The binder, a nanobody, covered a patch of cytochrome c oxidase subunit II from Betaproteobacteria made of two strands, a short helical turn and a loop. This surface offered exposed backbone for hydrogen bonding and hydrophobic side chains set among charged ones. All structures and binding effects described here were computed, not measured.

Target sequence: MRRIRGGIALLGLLAGLCGGFGPAQDAVKSADKGADKEKVIKIVAQRFKYTPNEIVLKTGPPVVLEITALDFMHGFKVPDLNLRVDLPPGKPTRLRLTPEKAGVYDFLCDNFCGSGHEEMNGRIIVRD

Starting nanobody: DVQLVESGGGLVNPGGSLRLSCAASGRTGSIDAMGWFRQAPGKEREFVVAISLNGIILDAVSLEGRFTISRDNAKNTVYLQINSLRPEDTAVYYCASTSSNNLGDVYKPAGYAYWGQGTLVTVSS

The predicted pose of the binder on its target:
């Protein structure tokens, strides 16, 4: 099962236990470089929406979500991941996250922002 | 109540690695996330990395991925692997955990209900 290193093997060697160690040079490359060219996904939050409101990620690679609140303080809450951050206006909020489990995870604004607040939601889709 | 006990700190040379452990005991079924913070002399306690029960790892963008968290559910323990250590990583490292239903901002100490006593990591300069 190795010669292919299973696209898998590599990334990290299932050792899934530790990310950063890899015996194979390919796997080690990502641990060592720190210069991982991480994908940045920009999200805008404003009454009454996130744009985009559907974010597709893969398990394994880290990603940065850069969320800008254009109007005032919003929340970004993903209940099924136990994740919550404030989105103050003025500076982007950056989350660097590494999804480990595939699934669909709804997110919503938990800071009341007016009559359309209930519609301010989206989802993160994590695929293998 | 939840008790958190860190271990594994010590003196290390630049470029080296350390693995810290945080063992949780008590009512551990109420923990939704566990994470690590650090506090260097004269500075505020800052977020390093956290792992949620449901499988997301969050880390600090400024730390460039050198800090990796993992979890052993059978032992109620999380680990912090620190690689490519630098003198500026010298700090007391604290383990923290949430309680259910009170999710503040996960990047801030106020988002965590329980704290360990800390373990010192010193990177020689």
């Amino acid at each position: 099962m190795r010669r292919i290193r299973g696209g898998i093997a590599l990334l990290g060697l299932l050792a899934g236990l530790c990310g950063g160690f890899g015996p194979a040079q390919d796997a080690v490359k990502s641990a060592d470089k720190g210069a991982d060219k991480e994908k940045v996904i920009k999200i805008v939050a404003q009454r009454f929406k996130y744009t985009p409101n559907e974010i597709v990620l893969k398990t394994g690679p880290p990603v940065v979500l850069e969320i800008t609140a254009l109007d005032f303080m919003h929340g970004f809450k993903v209940p099924d991941l136990n994740l919550r951050v404030d989105l103050p206006p003025g500076k982007p909020t950056r989350l660097r996250l590494t999804p480990e489990k595939a699934g669909v995870y709804d997110f919503l604004c938990d800071n009341f922002c007016g009559s359309g607040h209930e519609e301010m939601n989206g989802r993160i889709i994590v695929r293998d | 109540d939840v008790q958190l006990v860190e271990s594994g700190g010590g003196l290390v040379n630049p470029g080296g690695s350390l693995r810290l452990s945080c063992a949780a005991s008590g009512r551990t079924g109420s923990i939704d996330a566990m994470g690590w913070f650090r506090q260097a002399p004269g500075k505020e306690r800052e977020f390093v990395v956290a792992i949620s029960l449901n499988g997301i790892i969050l880390d600090a963008v400024s730390l460039e991925g050198r800090f990796t968290i993992s979890r052993d559910n059978a032992k109620n323990t999380v680990y912090l692997q620190i690689n490519s250590l630098r003198p500026e990583d010298t700090a007391v490292y604290y383990c923290a955990s949430t309680s259910s239903n009170n999710l503040g901002d996960v990047y801030k100490p106020a988002g965590y209900a329980y704290w360990g006593q800390g373990t010192l990591v010193t990177v020689s300069s």

Numbering runs sequentially along each chain, not by an antibody scheme. At the start, the binder's CDR2 reached the target's D80–L83 and R96–E100, its CDR3 lay along N82–D86 and touched L95 and R96, and its CDR1 met N82. Each round mutated the best nanobody so far, the incumbent, and was compared with it.

## Round 1

L58→K/Y107→F brought a large predicted loss. In CDR2, L58 had rested against the target's L83 and L97. In CDR3, Y107 had touched target V85 and L95 and hydrogen-bonded to the R96 backbone. The variant could not be placed reliably. A charge among leucines is a plausible cause, but Y107 also lost its hydroxyl. The starting design remained the incumbent.

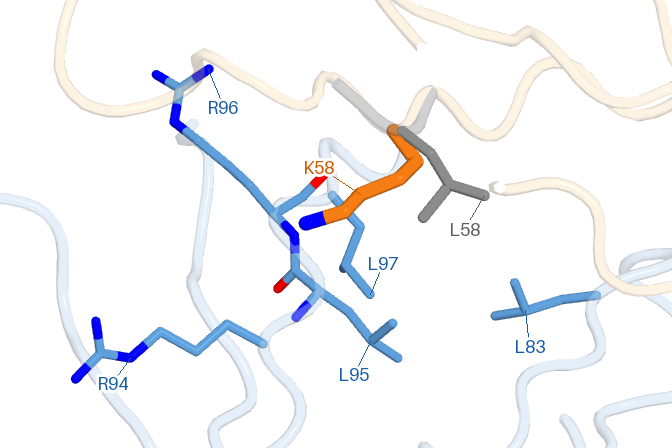
L58→K laid onto the earlier pose, with the old side chain gray, the new one orange, and target L83, L95 and L97 among the residues in blue. These views use one predicted model apiece and draw its polar contacts as dashes; some don't hold up in repeat predictions, and the text doesn't count them.

## Round 2

L103→F/Y107→K, both in CDR3, was predicted to be harmless but no improvement, and was not kept. F103 gave up the leucine's contact with target N82 and only brushed R84. K107 lost the tyrosine's contacts and grazed target D86 and T93. Those contacts were apparently dispensable, at least in this combination.

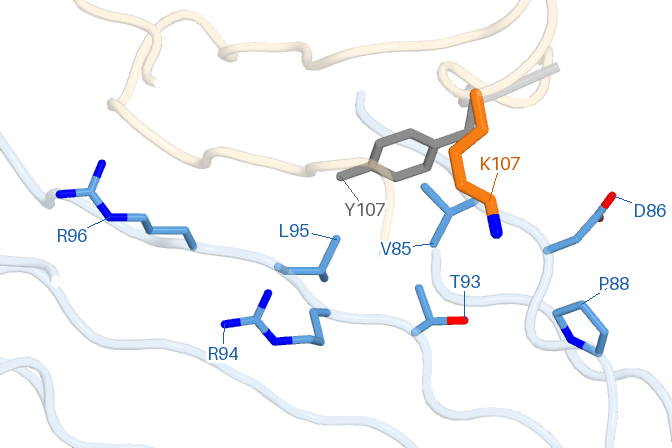
Y107→K near target V85, D86, T93 and L95.

## Round 3

With I51→T/L58→K, computed binding went down sharply, and the pair was dropped. I51, in CDR2, had only skimmed target E100, and the variant had no dependable pose. L58→K had now appeared in two heavy losses, suggesting that the target's L83 and L97 suit a hydrophobic neighbor, although the lysine was never tested alone.

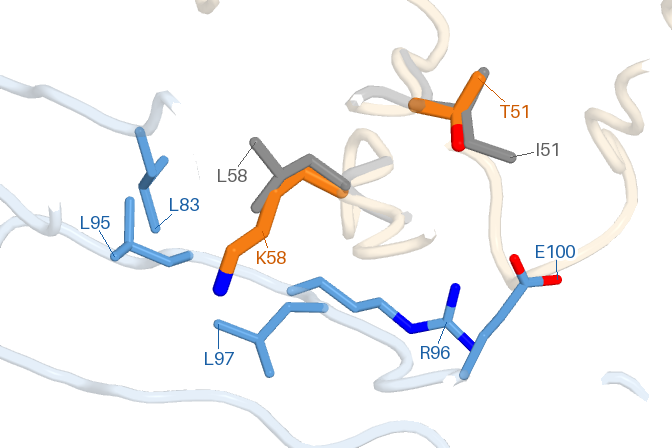
I51→T/L58→K laid onto the earlier pose, with target L83, L97 and E100.

## Round 4

L53→Q left predicted binding about the same and was not adopted. Leucine and glutamine alike made only glancing contact with target N82, so this CDR2 side chain probably contributed little to the interface.

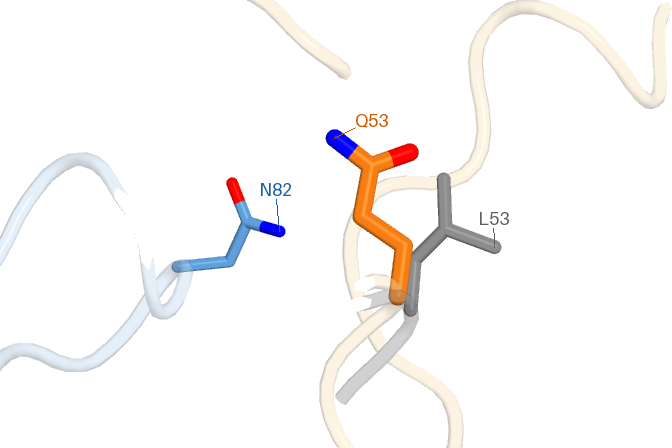
L53→Q beside target N82.

## Round 5

The predicted effect of S52→Q/N54→I was strongly negative. In CDR2, S52 had hydrogen-bonded to the backbone of target L81, while N54 bonded to the D80 backbone and touched both residues. No convincing pose emerged. Glutamine is longer than serine and isoleucine has no polar side-chain group, so either could have spoiled the fit to this helical turn. The incumbent stood.

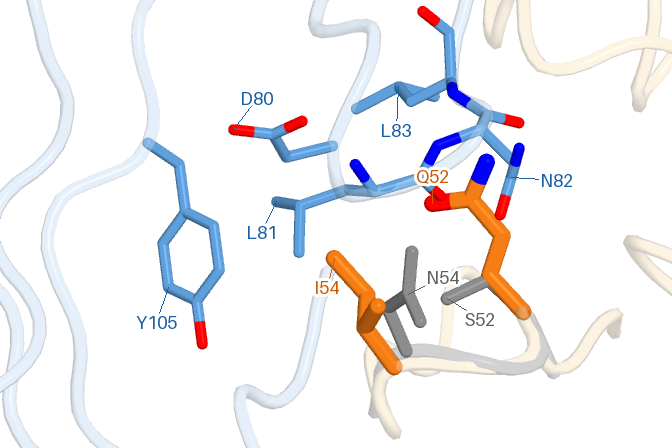
S52→Q/N54→I laid onto the earlier pose, near target D80, L81 and N82.

## Round 6

S52→R/N54→G was predicted to be very harmful and was discarded. Again the pose was uncertain. Arginine is far bulkier than serine, and glycine has no side chain to bond to the target's D80 backbone. The turn seemed to favor short polar side chains, though the two positions could not be judged separately.

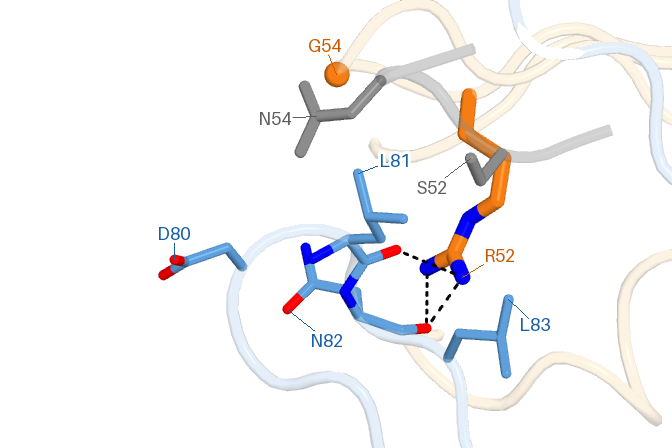
S52→R/N54→G with target D80, L81, N82 and L83.

## Round 7

I57→Q/L103→E gave a predicted gain and became the incumbent. In CDR2, I57 had paired backbones with target T98 and leaned on E100; Q57 was modelled pairing with and touching R96 instead. E103 left target N82 and lay loosely near K77 and R84, whose positive charges may suit it. Target N82 lost its contact with binder D32 but gained hydrogen bonds from binder I31, T98 and S99. With so much rearranged, neither mutation could be credited alone.

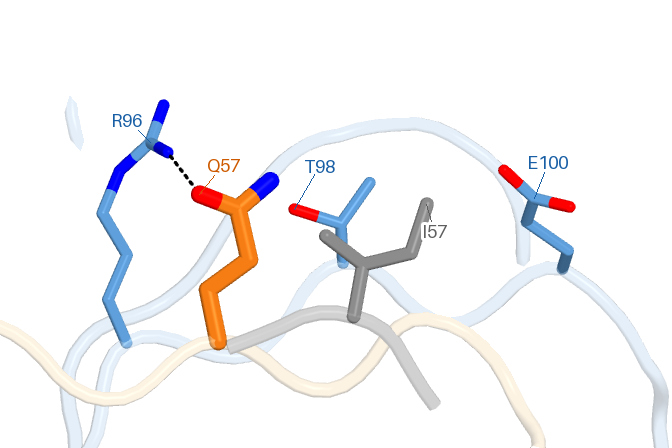
I57→Q with target R96, T98 and E100.

## Round 8

For G55→N, the predicted effect was neutral, and glycine stayed. In this incumbent G55 only grazed target T98; the asparagine grazed T98 and E100, while binder I31 lost its backbone bond to target N82. There seemed to be room for a side chain at this spot in CDR2, but little for it to do.

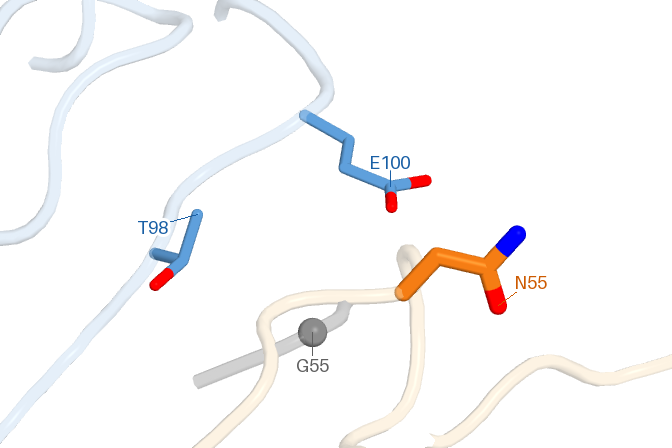
G55→N near target T98 and E100.

## Round 9

Computed binding went down steeply with I31→Q/Y107→D, which was set aside. The backbone of I31, in CDR1, had bonded to target N82, and Y107 had by now settled against target V85 and T93, bonding to the R94 backbone. The variant's placement was unreliable. Aspartate is short and cannot donate a hydrogen bond to a backbone carbonyl, which may have mattered, but I31→Q could also have contributed.

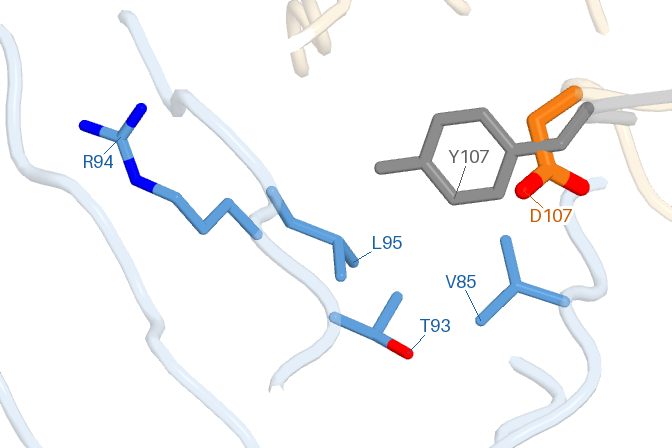
Y107→D laid onto the earlier pose, with target V85, T93, R94 and L95.

## Round 10

Y107→Q produced a large predicted gain and made the new incumbent. Glutamine kept the hydrogen bond to the target's R94 backbone and exchanged contacts with V85 and T93 for one with L95. A slimmer, flexible, uncharged side chain may have made that bond while letting the loop sit more comfortably. Binder D32 returned to target N82, while the backbone bonds to N82 from binder I31, S99 and N102 disappeared, so those were evidently not essential.

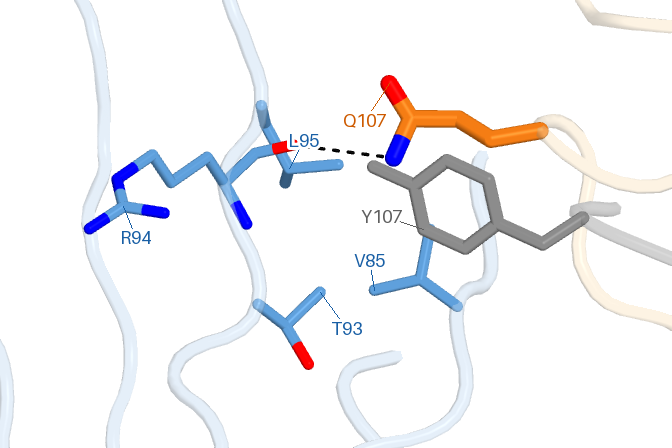
Y107→Q with target V85, T93, R94 and L95.

## Round 11

Q57→I, a reversion, was predicted to be harmful. In the incumbent, Q57 paired backbones with target T98 and both touched and hydrogen-bonded to E100. Isoleucine kept only the backbone pairing. The pose shifted, and binder Q107 lost target L95, although binder S99 and N102 regained their bonds to target N82. This single change supported the value of glutamine, probably as a polar partner for E100, and Q57 stayed.

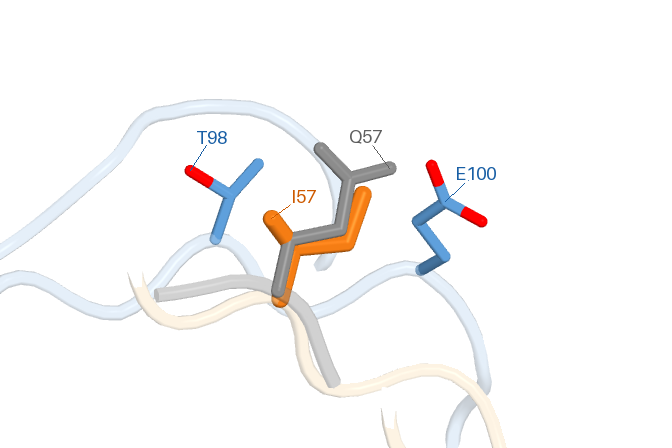
Q57→I beside target T98 and E100.

## Round 12

D32→Y/D59→F caused a large predicted loss and was not carried forward. D32, in CDR1, had touched target N82. D59, in CDR2, had held target R96 through backbone pairing, close contact and a salt bridge. No trustworthy pose was found. Phenylalanine cannot form that salt bridge, a likely cost, but the bulky tyrosine may also have interfered.

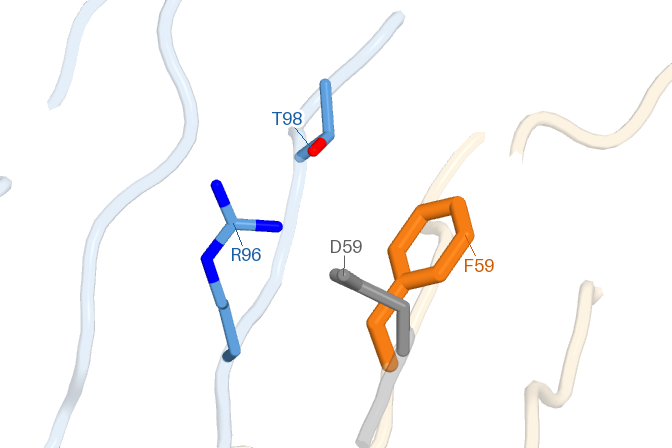
D59→F laid onto the earlier pose, with target R96 and T98.

## Round 13

On its own, N54→F had a strongly negative predicted effect. The asparagine's hydrogen bond to the target's D80 backbone vanished, and the ring lay against L81 instead. The pose moved, bringing binder D105 against target D86 and taking binder Q107 off target L95. Hydrophobic contact apparently could not replace the polar anchor, and N54 was retained.

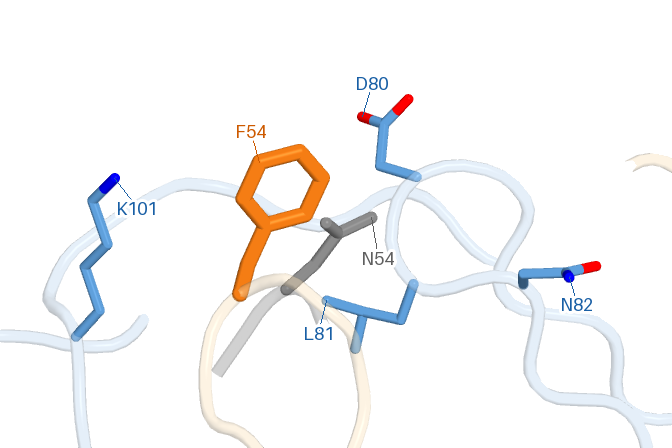
N54→F near target D80, L81, N82 and K101.

## Round 14

D32→N/E103→M was predicted to be helpful and took over as the incumbent. N32 touched target N82 just as the aspartate had. Where E103 had been loosely placed, M103 lay against target K77 and bonded through its backbone to R84. Methionine may suit the hydrocarbon stem of the lysine, but both mutations also removed a negative charge, and their contributions were not separated.

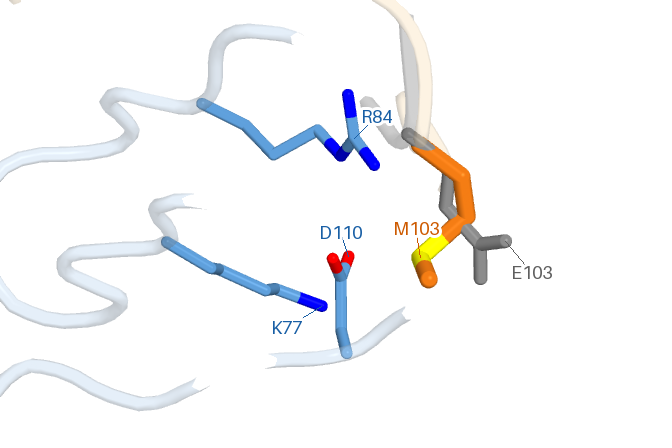
E103→M with target K77, R84 and D110.

## Round 15

Computed binding went down with L58→V/V106→P, so the incumbent was unchanged. The binder adopted a different pose, with V58 meeting target L95 instead of L83 and L97. In CDR3, V106 had touched target L83 and paired backbones with R84, whereas P106 made no lasting contact. Proline lacks a backbone NH and restricts the chain, which could disrupt such pairing, though the shorter residue at 58 may have shared the cost.

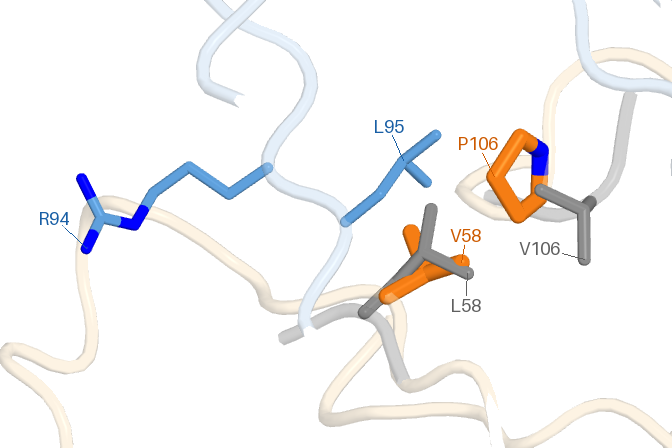
L58→V/V106→P near target R94 and L95, with the old binder laid onto the new pose.

## Round 16

Q57→I/V106→P led to a large predicted loss and was rejected. I57 kept its backbone pairing with target T98 and touched T98 and E100, but lacked the hydrogen bond to E100. P106 still touched target L83 but no longer paired with R84. Binder D105 lost its bond to the target's D86 backbone, and binder L58 moved from target L83 toward L95. Q57→I alone had cost less on an earlier incumbent, suggesting that proline added to the damage.

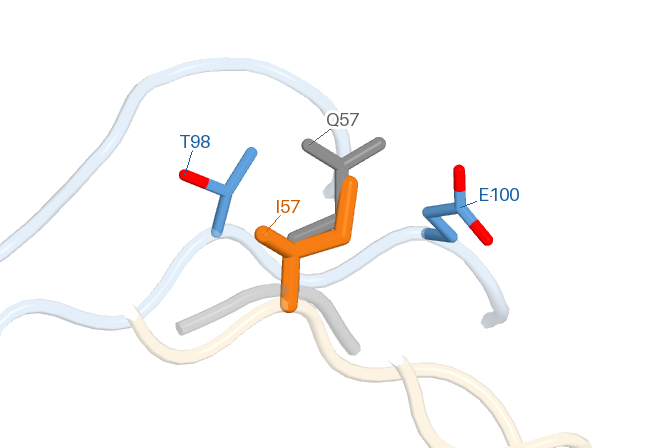
Q57→I with target T98 and E100, the old binder laid onto the new pose.

## Round 17

N54→Y/V106→D was predicted to be very harmful and was not kept. In an altered pose, Y54 lay against target L81 and N82 without the bond to the D80 backbone, much as phenylalanine had. D106 lost the valine's hold on target L83 and R84 and only brushed D86, a like charge. Either change could have accounted for the loss.

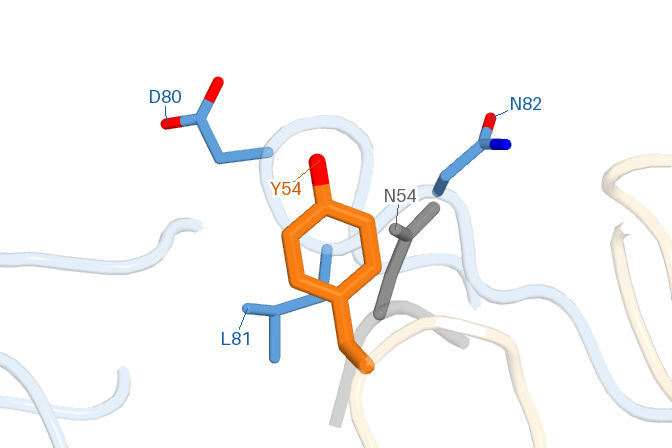
N54→Y near target D80, L81 and N82, with the old binder laid onto the new pose.

## Round 18

With N32→D/D105→N, computed binding went far down, and the incumbent stood. Position 32 still touched target N82. In CDR3, N105 stayed against target V85 and ended the like-charge encounter with D86, but lost the hydrogen bond to the D86 backbone; binder Q107 also left target L95. That bond may have outweighed the repulsion, although the reversion at 32 prevents a clean attribution.

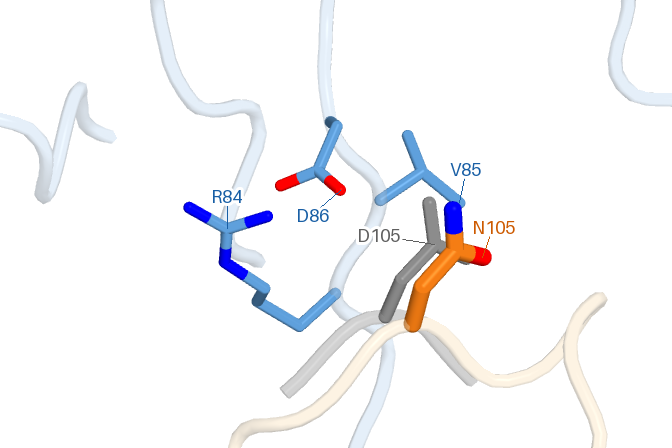
D105→N with target R84, V85 and D86.

## What the predictions favor

The best design overall came from round 14 and carried D32→N/I57→Q/L103→M/Y107→Q. It showed a large predicted gain over the start, with a confidently modelled interface.

Final nanobody: DVQLVESGGGLVNPGGSLRLSCAASGRTGSINAMGWFRQAPGKEREFVVAISLNGIQLDAVSLEGRFTISRDNAKNTVYLQINSLRPEDTAVYYCASTSSNNMGDVQKPAGYAYWGQGTLVTVSS

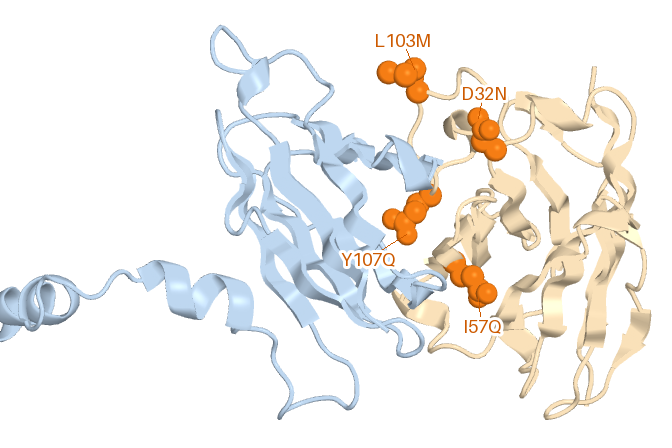
The whole final complex, with the target pale blue, the binder pale orange and side chains that differ from the start as orange spheres.

The predictions favor a binder that satisfies this target's exposed backbone. Binder positions 55, 57 and 59 paired backbones with target E100, T98 and R96, and 106 did so with R84. Short polar side chains appeared to suit the rest: binder S52 and N54 at the target's L81 and D80 backbone, and binder D105 at the D86 backbone. The clearest single-mutation evidence favors asparagine at 54, glutamine at 57 to reach target E100, and glutamine at 107 to meet target R94 and L95.

Alongside these bonds, the models favor hydrophobic side chains at binder 56, 58 and 106 over target L81, L83 and L97, and an acid at 59 opposite target R96. Binder M103 against target K77 and binder N32 against target N82 were supported only as a pair. Positions 53 and 55 each tolerated a polar substitute without predicted benefit.

The predictions argue most directly against an aromatic ring at 54 and isoleucine in place of glutamine at 57. On evidence from paired mutations, they also disfavor lysine at 58, long side chains at 52, proline or aspartate at 106, aspartate at 107, and removing the acid at 59 or 105, even where a nearby like charge makes removal look attractive.